# A minibinder for an HMA domain-containing protein

How does a small protein grip a surface where charged groups, hydroxyls, cysteines and aromatic rings lie side by side? Every polar group it buries gives up water and needs something in return. That is the problem posed by our target, an HMA domain-containing protein from Actinomycetota.

Here is the target: MTTLDLVADDISCGHCKASIESDLGQRPGVHGVEVDIDTRTIHVTYDEDQTSTEAIKAILAEIGYPAT

And here is the 94-residue starting minibinder: SIRLLRGLVRNLANHILGIIEKSPGVSDKYKIRVEELASLISASDSREDLERYFRELIRIYNEIEPYFDVEKTEDQIKSVPRTKKRIEDWLRNN

Structure prediction before any mutation:
């Protein structure tokens, strides 16, 4: 298991948090997603054998929250 | 891809909902309609429908702008023009 912290400038409210946690949290290999609205940070726990940092970033861009 | 457009338009709806919920001067009818649009956006595979929903969201945003609680919604207000530009750029290039 790997932890990943990303920043997405478009996170601004609870609706943003709910969208990210729901969509990303259902992806194969993603075991935990927590968004901190105040810091615009996405905390991801994932299985390196099933997904990657690059795949997670691609998903976030697709759902409207490009992250670095 | 249509997934990116859908994500961006849903992002826009999320920001507008955040503004409405923090702005007591905005009529409840706008919250109801934007919630409906958010559901329609999430279920859509149609470029034409997503463009129509985007334009309606912008129309709503412009109609409610005089009633924003600017102090409580500064972050969302800044995010709307940024997201709008990303959607417009996508539509122009696709």
């Amino acid at each position: 298991m790997t932890t990943l912290d990303l920043v997405a400038d478009d996170i601004s409210c609870g609706h943003c948090k709910a969208s990210i946690e729901s969509d990303l949290g259902q992806r194969p290999g993603v075991h935990g997603v927590e968004v901190d609205i105040d810091t615009r940070t996405i905390h991801v726990t994932y299985d390196e054998d099933q997904t990657s940092t690059e795949a997670i970033k691609a998903i976030l861009a697709e759902i409207g929250y490009p992250a670095t | 891809s249509i997934r990116l457009l859908r994500g961006l338009v849903r992002n826009l709806a999320n920001h507008i909902l955040g503004i409405i919920e923090k702005s007591p001067g905005v009529s409840d009818k706008y919250k109801i309609r934007v919630e409906e649009l958010a559901s329609l956006i999430s279920a859509s595979d149609s470029r034409e429908d997503l463009e129509r929903y985007f334009r309606e969201l912008i129309r709503i945003y412009n109609e409610i702008e005089p009633y924003f609680d600017v102090e409580k919604t500064e972050d969302q207000i800044k995010s709307v023009p940024r997201t709008k530009k990303r959607i417009e750029d996508w539509l122009r290039n696709n």

Every structure and binding outcome here is computed, and none is measured. Each step makes substitutions in the working design, the best so far. The starting design has no reliably predicted position on the target.

Step 1. The predicted effect of tyrosine in place of Asn14, in binder helix 1, is a reduction in binding. A small amide becomes a bulky ring, but neither version docks convincingly, so no contacts explain the loss. We keep the starting design.

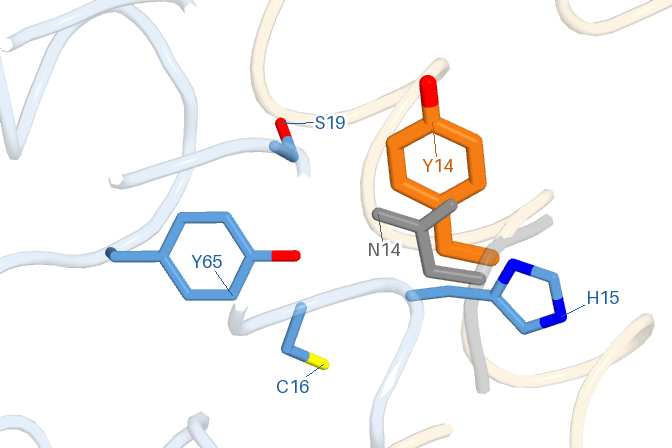
Tyrosine in place of Asn14 is shown with target His15, Cys16, Ser19 and Tyr65, with the old side chain gray, the new one orange and target residues blue. Here and below, any dashes link polar atoms that lie close in one sampled model; the text counts only contacts that most of the models share.

Step 2. When histidine in place of Gln76 is modeled, in helix 4, the complex is about as stable as before. With amide or imidazole, the binder's placement remains uncertain, and Gln76 stays.

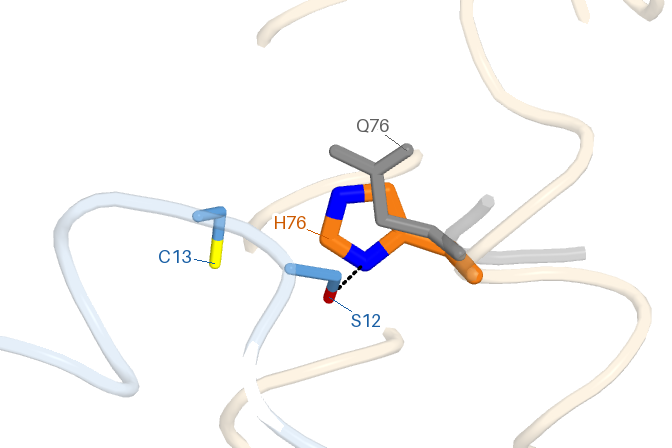
Histidine in place of Gln76 is shown with target Ser12 and Cys13.

Step 3. With tyrosine in place of Asp75 and asparagine in place of Arg82, both in helix 4, the predicted interaction is essentially undisturbed. A defined complex does appear: Tyr75 rests against target Asp9, Ser12 and Arg40, hydrogen-bonding to Arg40 and the Asp9 backbone, while Asn82 finds no lasting partner. These contacts bring no net gain, and we keep neither substitution.

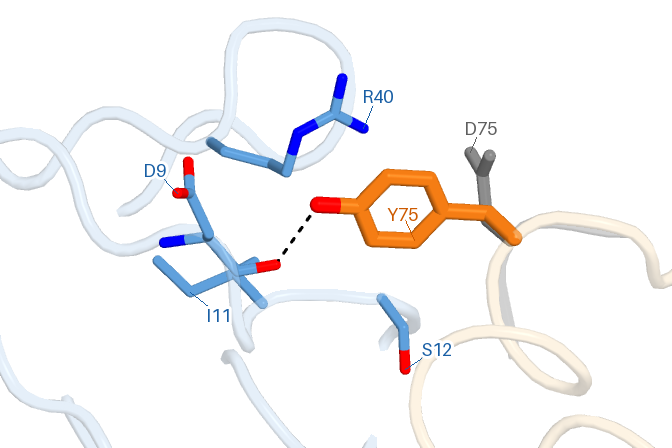
Tyrosine in place of Asp75 is shown with target Asp9, Ile11, Ser12 and Arg40.

Step 4. The computed effect of isoleucine in place of Gly18, in helix 1, is weaker binding. A branched side chain may need more room than is available, though without a dependable complex that is a guess. Gly18 stays.

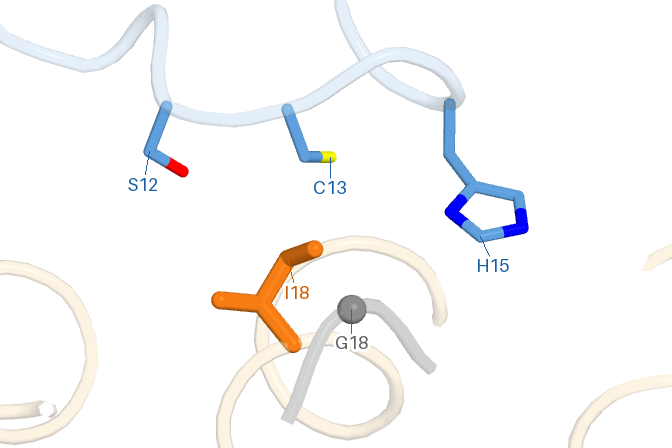
Isoleucine in place of Gly18 is shown with target Ser12, Cys13 and His15.

Step 5. When we model asparagine in place of Asp75 and glutamine in place of Arg86, the complex is destabilized. Both remove charges from helix 4, but neither design settles on the target, so the cause is unclear. We discard the pair.

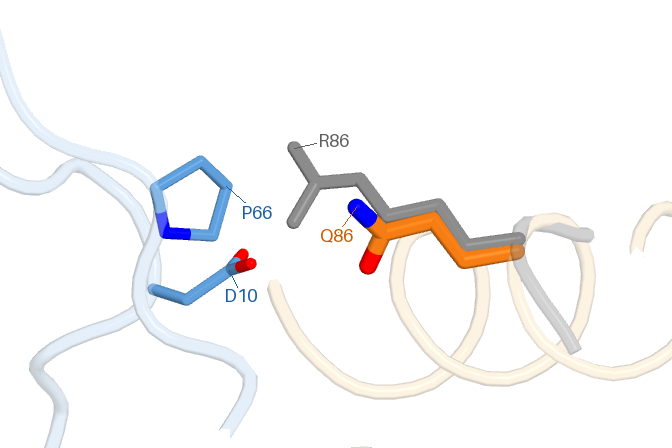
Glutamine in place of Arg86 is shown with target Asp10 and Pro66.

Step 6. With aspartate in place of Glu21 and proline in place of Gln76, the predicted interaction is reinforced. The binder now takes a definite position. In helix 1, the shorter acid Asp21 touches and hydrogen-bonds to target His15; in helix 4, the Pro76 ring lies against target Ser12. We cannot divide the credit, and both enter the working design.

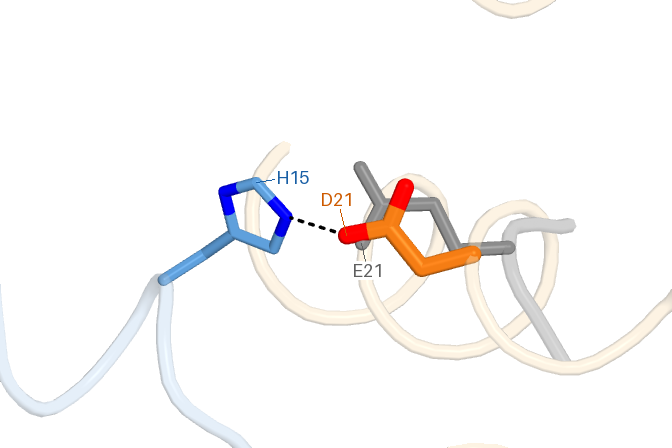
Aspartate in place of Glu21 is shown with target His15.

Step 7. The predicted effect of tyrosine in place of binder His15 and serine in place of Gly18 is a large reduction in binding. Previously, this helix 1 histidine hydrogen-bonds to target Ser12, and Gly18 grazes target Cys13 and His15. Now the defined docking disappears, perhaps because larger side chains crowd a close approach. Neither is kept.

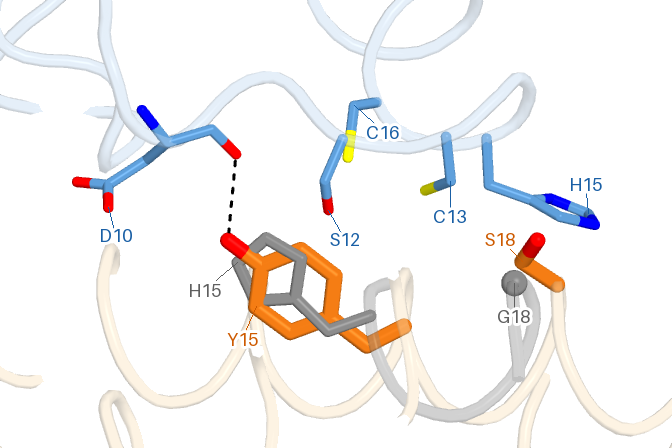
Tyrosine in place of His15 and serine in place of Gly18 are shown with target Asp10, Ser12, Cys13, His15 and Cys16.

Step 8. When isoleucine in place of Asn11 and lysine in place of Asn14 are modeled, the complex is greatly destabilized. In helix 1, Asn11 hydrogen-bonds to the target's Gly64 backbone and leans on its Tyr65, while Asn14 touches target His15 and hydrogen-bonds to Ser19 and Tyr65. The variant has no dependable placement, plausibly because neither new side chain can both donate and accept hydrogen bonds. The asparagines stay.

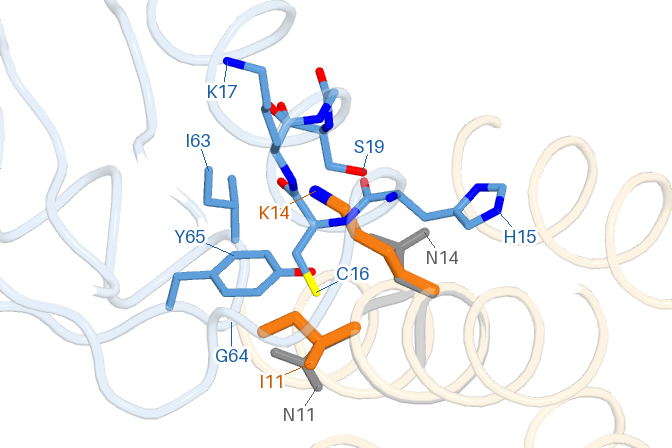
Isoleucine in place of Asn11 and lysine in place of Asn14 are overlaid on the earlier design's pose, with target His15, Ser19, Gly64 and Tyr65.

Step 9. With methionine in place of Phe68 and isoleucine in place of Ser79, the predicted interaction is strongly reinforced. Position 68, in a loop, makes no persistent contact either way. In helix 4, Ser79 only brushes target Ser12, whereas Ile79 sits against target Asp10. Binder Asn11 gains a hydrogen bond to that aspartate, and binder His15 now touches it and bonds to its backbone. This closer fit seems to outweigh binder Asp75 and Pro76 leaving target Ser12. Both substitutions go forward.

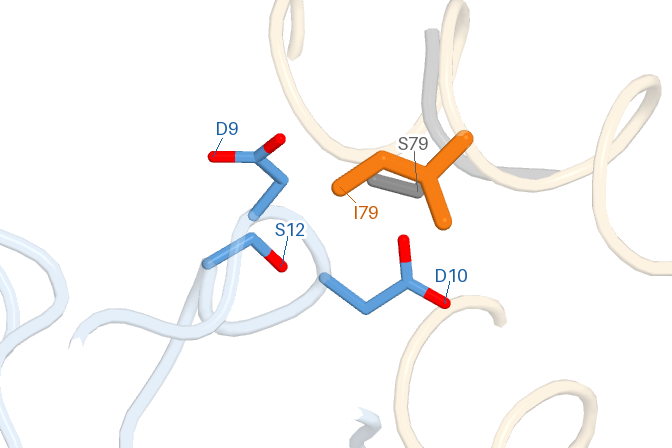
Isoleucine in place of Ser79 is shown with target Asp9, Asp10 and Ser12.

Step 10. The computed effect of glutamine in place of binder His15 and arginine in place of Asn62 is much weaker binding. The histidine nestles against target Asp10 and Cys16, hydrogen-bonding to Ser12 and the Asp10 backbone; Asn62, in helix 3, has no regular partner. The variant no longer docks reliably, with the lost histidine the likelier cause. We keep neither.

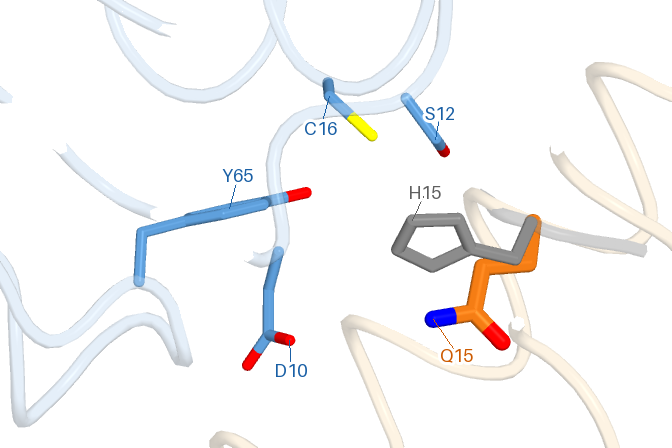
Glutamine in place of His15 is shown with target Asp10, Ser12, Cys16 and Tyr65.

Step 11. When histidine in place of Leu4 is modeled, in helix 1, the complex is sharply destabilized. Leucine skims target Ala61 and Glu62; histidine presses against Glu62 and hydrogen-bonds to its backbone. Binder Pro76 regains target Ser12, but target Asp10 loses its bond to binder Asn11 and its packing with binder His15. The new contact may draw the helix away from a better fit. Leu4 stays.

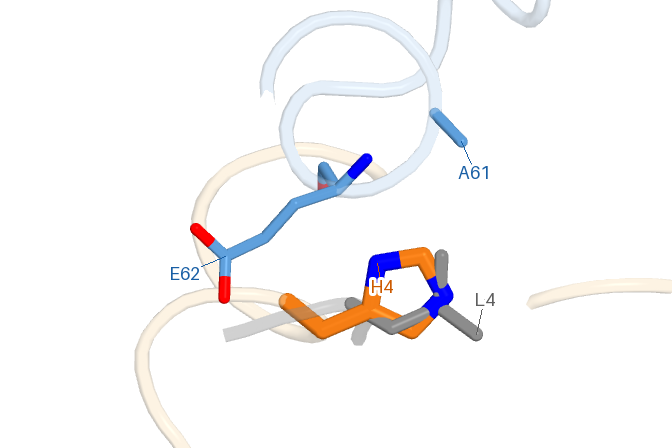
Histidine in place of Leu4 is shown with target Ala61 and Glu62.

Step 12. With glutamine in place of binder His15 and alanine in place of Lys22, both in helix 1, the predicted interaction is severely undermined. Docking becomes uncertain. Since Lys22 has no lasting target contact, suspicion again falls on losing the histidine's hold on target Asp10, Ser12 and Cys16. The working design stands.

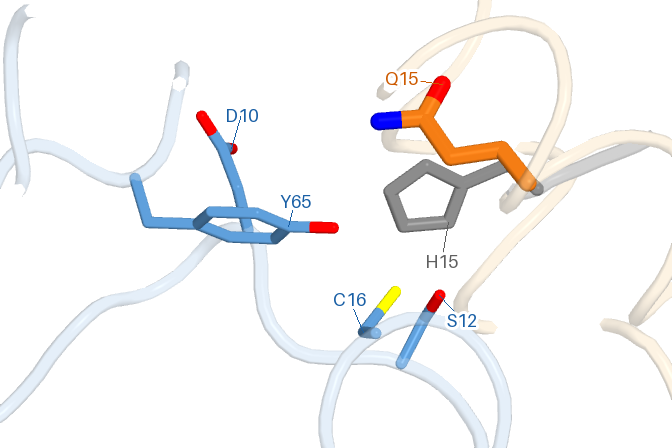
Glutamine in place of His15 is shown with target Asp10, Ser12, Cys16 and Tyr65.

Step 13. The predicted effect of lysine in place of Arg33 and serine in place of Ile79 is a large reduction in binding. Position 33, in helix 2, has no consistent contact in either form. Serine trades isoleucine's contact with target Asp10 for a glancing one with Ser12. Binder Pro76 returns to Ser12, but binder Asn11 and His15 lose their hydrogen bonds to Asp10, and that histidine leaves target Cys16. This suggests that Ile79 supports the polar network, although it is not changed alone. We drop both substitutions.

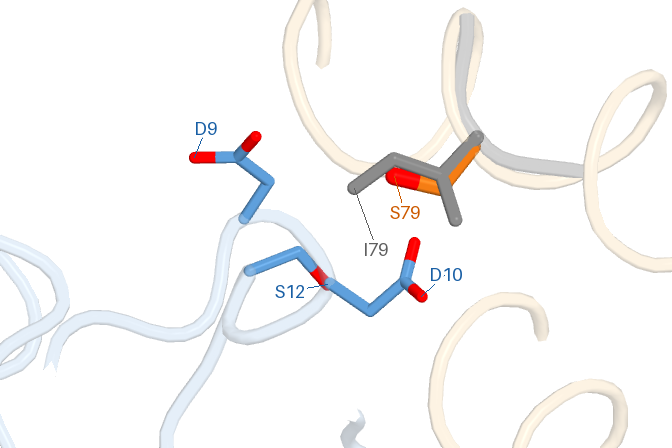
Serine in place of Ile79 is shown with target Asp9, Asp10 and Ser12.

Step 14. When we model arginine in place of Asn11 and tyrosine in place of Gly18, the complex is greatly destabilized. Arg11 preserves the contacts with target Gly64 and Tyr65 and turns the Asp10 hydrogen bond into a salt bridge. Tyr18 leans on target Cys13, which glycine only grazes, and Pro76 meets target Ser12. Yet Asp10 loses its salt bridge to binder Arg86 and its packing with binder His15, so the long arginine may displace existing partners. Neither substitution is kept.

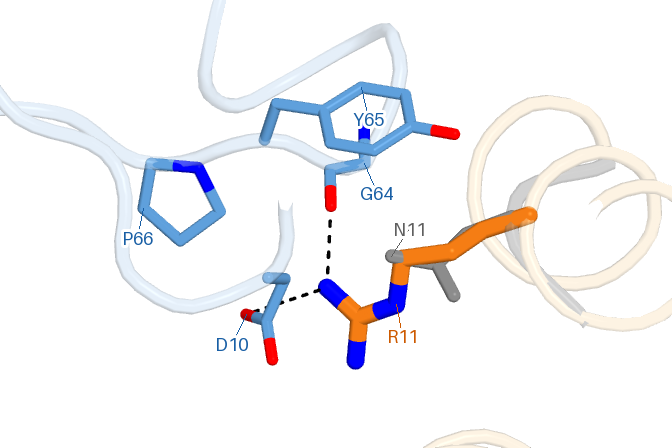
Arginine in place of Asn11 is shown with target Asp10, Gly64, Tyr65 and Pro66.

Step 15. With alanine in place of Thr73, in helix 4, the predicted interaction is reinforced. Neither residue steadily touches the target. Binder Pro76 regains target Ser12, but it also does so in losing variants, so the contacts explain little. Alanine favors helices more than threonine does and may steady this one. We carry it forward.

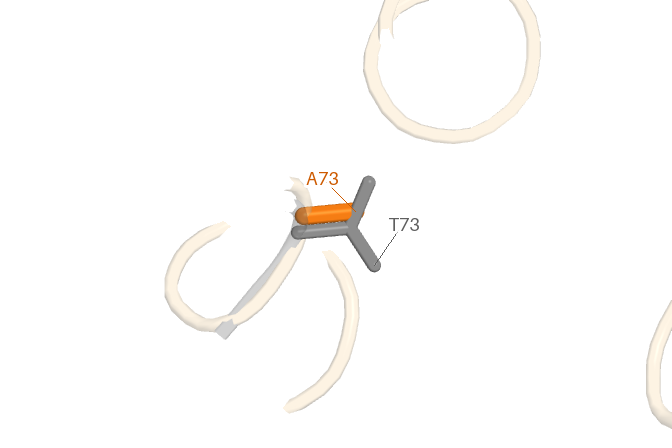
Alanine in place of Thr73 is shown with no target residue near enough to draw.

Step 16. The computed effect of glutamine in place of binder His15 and glutamate in place of Lys85 is a steep fall in binding. Lys85, in helix 4, has no persistent target partner, though reversing its charge could matter. Reliable docking is lost once more, suggesting that a flexible amide cannot reproduce the ring's fit among target Asp10, Ser12 and Cys16. We discard the pair.

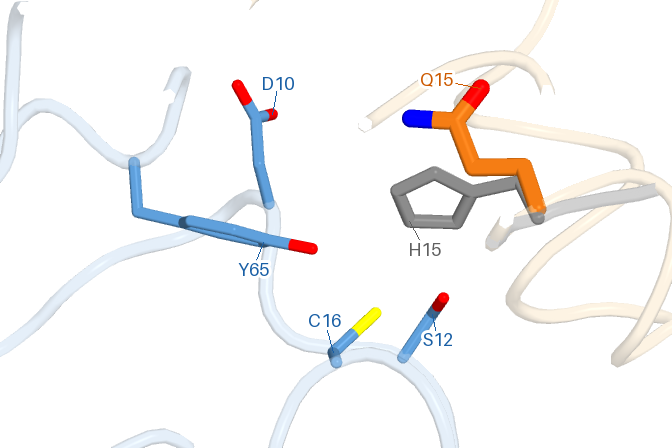
Glutamine in place of His15 is shown with target Asp10, Ser12, Cys16 and Tyr65.

The best design is therefore that of step 15, carrying Asp21, Met68, Ala73, Pro76 and Ile79. It has a confidently modeled interface and is predicted to bind far better than the start.

Here is its sequence: SIRLLRGLVRNLANHILGIIDKSPGVSDKYKIRVEELASLISASDSREDLERYFRELIRIYNEIEPYMDVEKAEDPIKIVPRTKKRIEDWLRNN

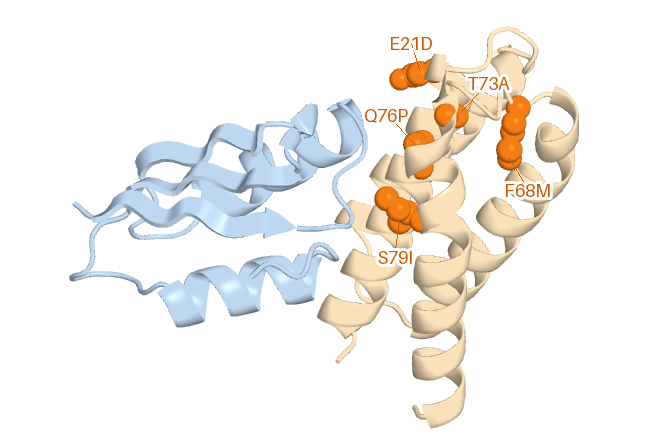
The whole final complex shows the target in pale blue, the binder in pale orange and side chains that differ from the start as orange spheres.

So what does this target want? On binder helix 1, the predictions favor compact hydrogen-bonding groups: Asn11 for target Asp10, Gly64 and Tyr65; Asn14 for target Ser19 and Tyr65; and a histidine at 15 for target Asp10, Ser12 and Cys16. Binder Leu17 and Asp21 meet target His15, while binder Arg3 rests against target Glu62.

On helix 4, they favor complementary charges, with binder Asp75 bridging to target Arg40 and binder Arg82 to target Asp10. They also favor nonpolar support: Pro76 against target Ser12, Ile79 against target Asp10, and alanine at 73, outside the contact surface.

They argue against replacing binder His15 or the two interface asparagines, enlarging Gly18, shrinking Ile79 to serine or putting histidine at position 4, though much of that evidence comes from paired substitutions. Above all, they disfavor new contacts gained at the expense of the network around target Asp10.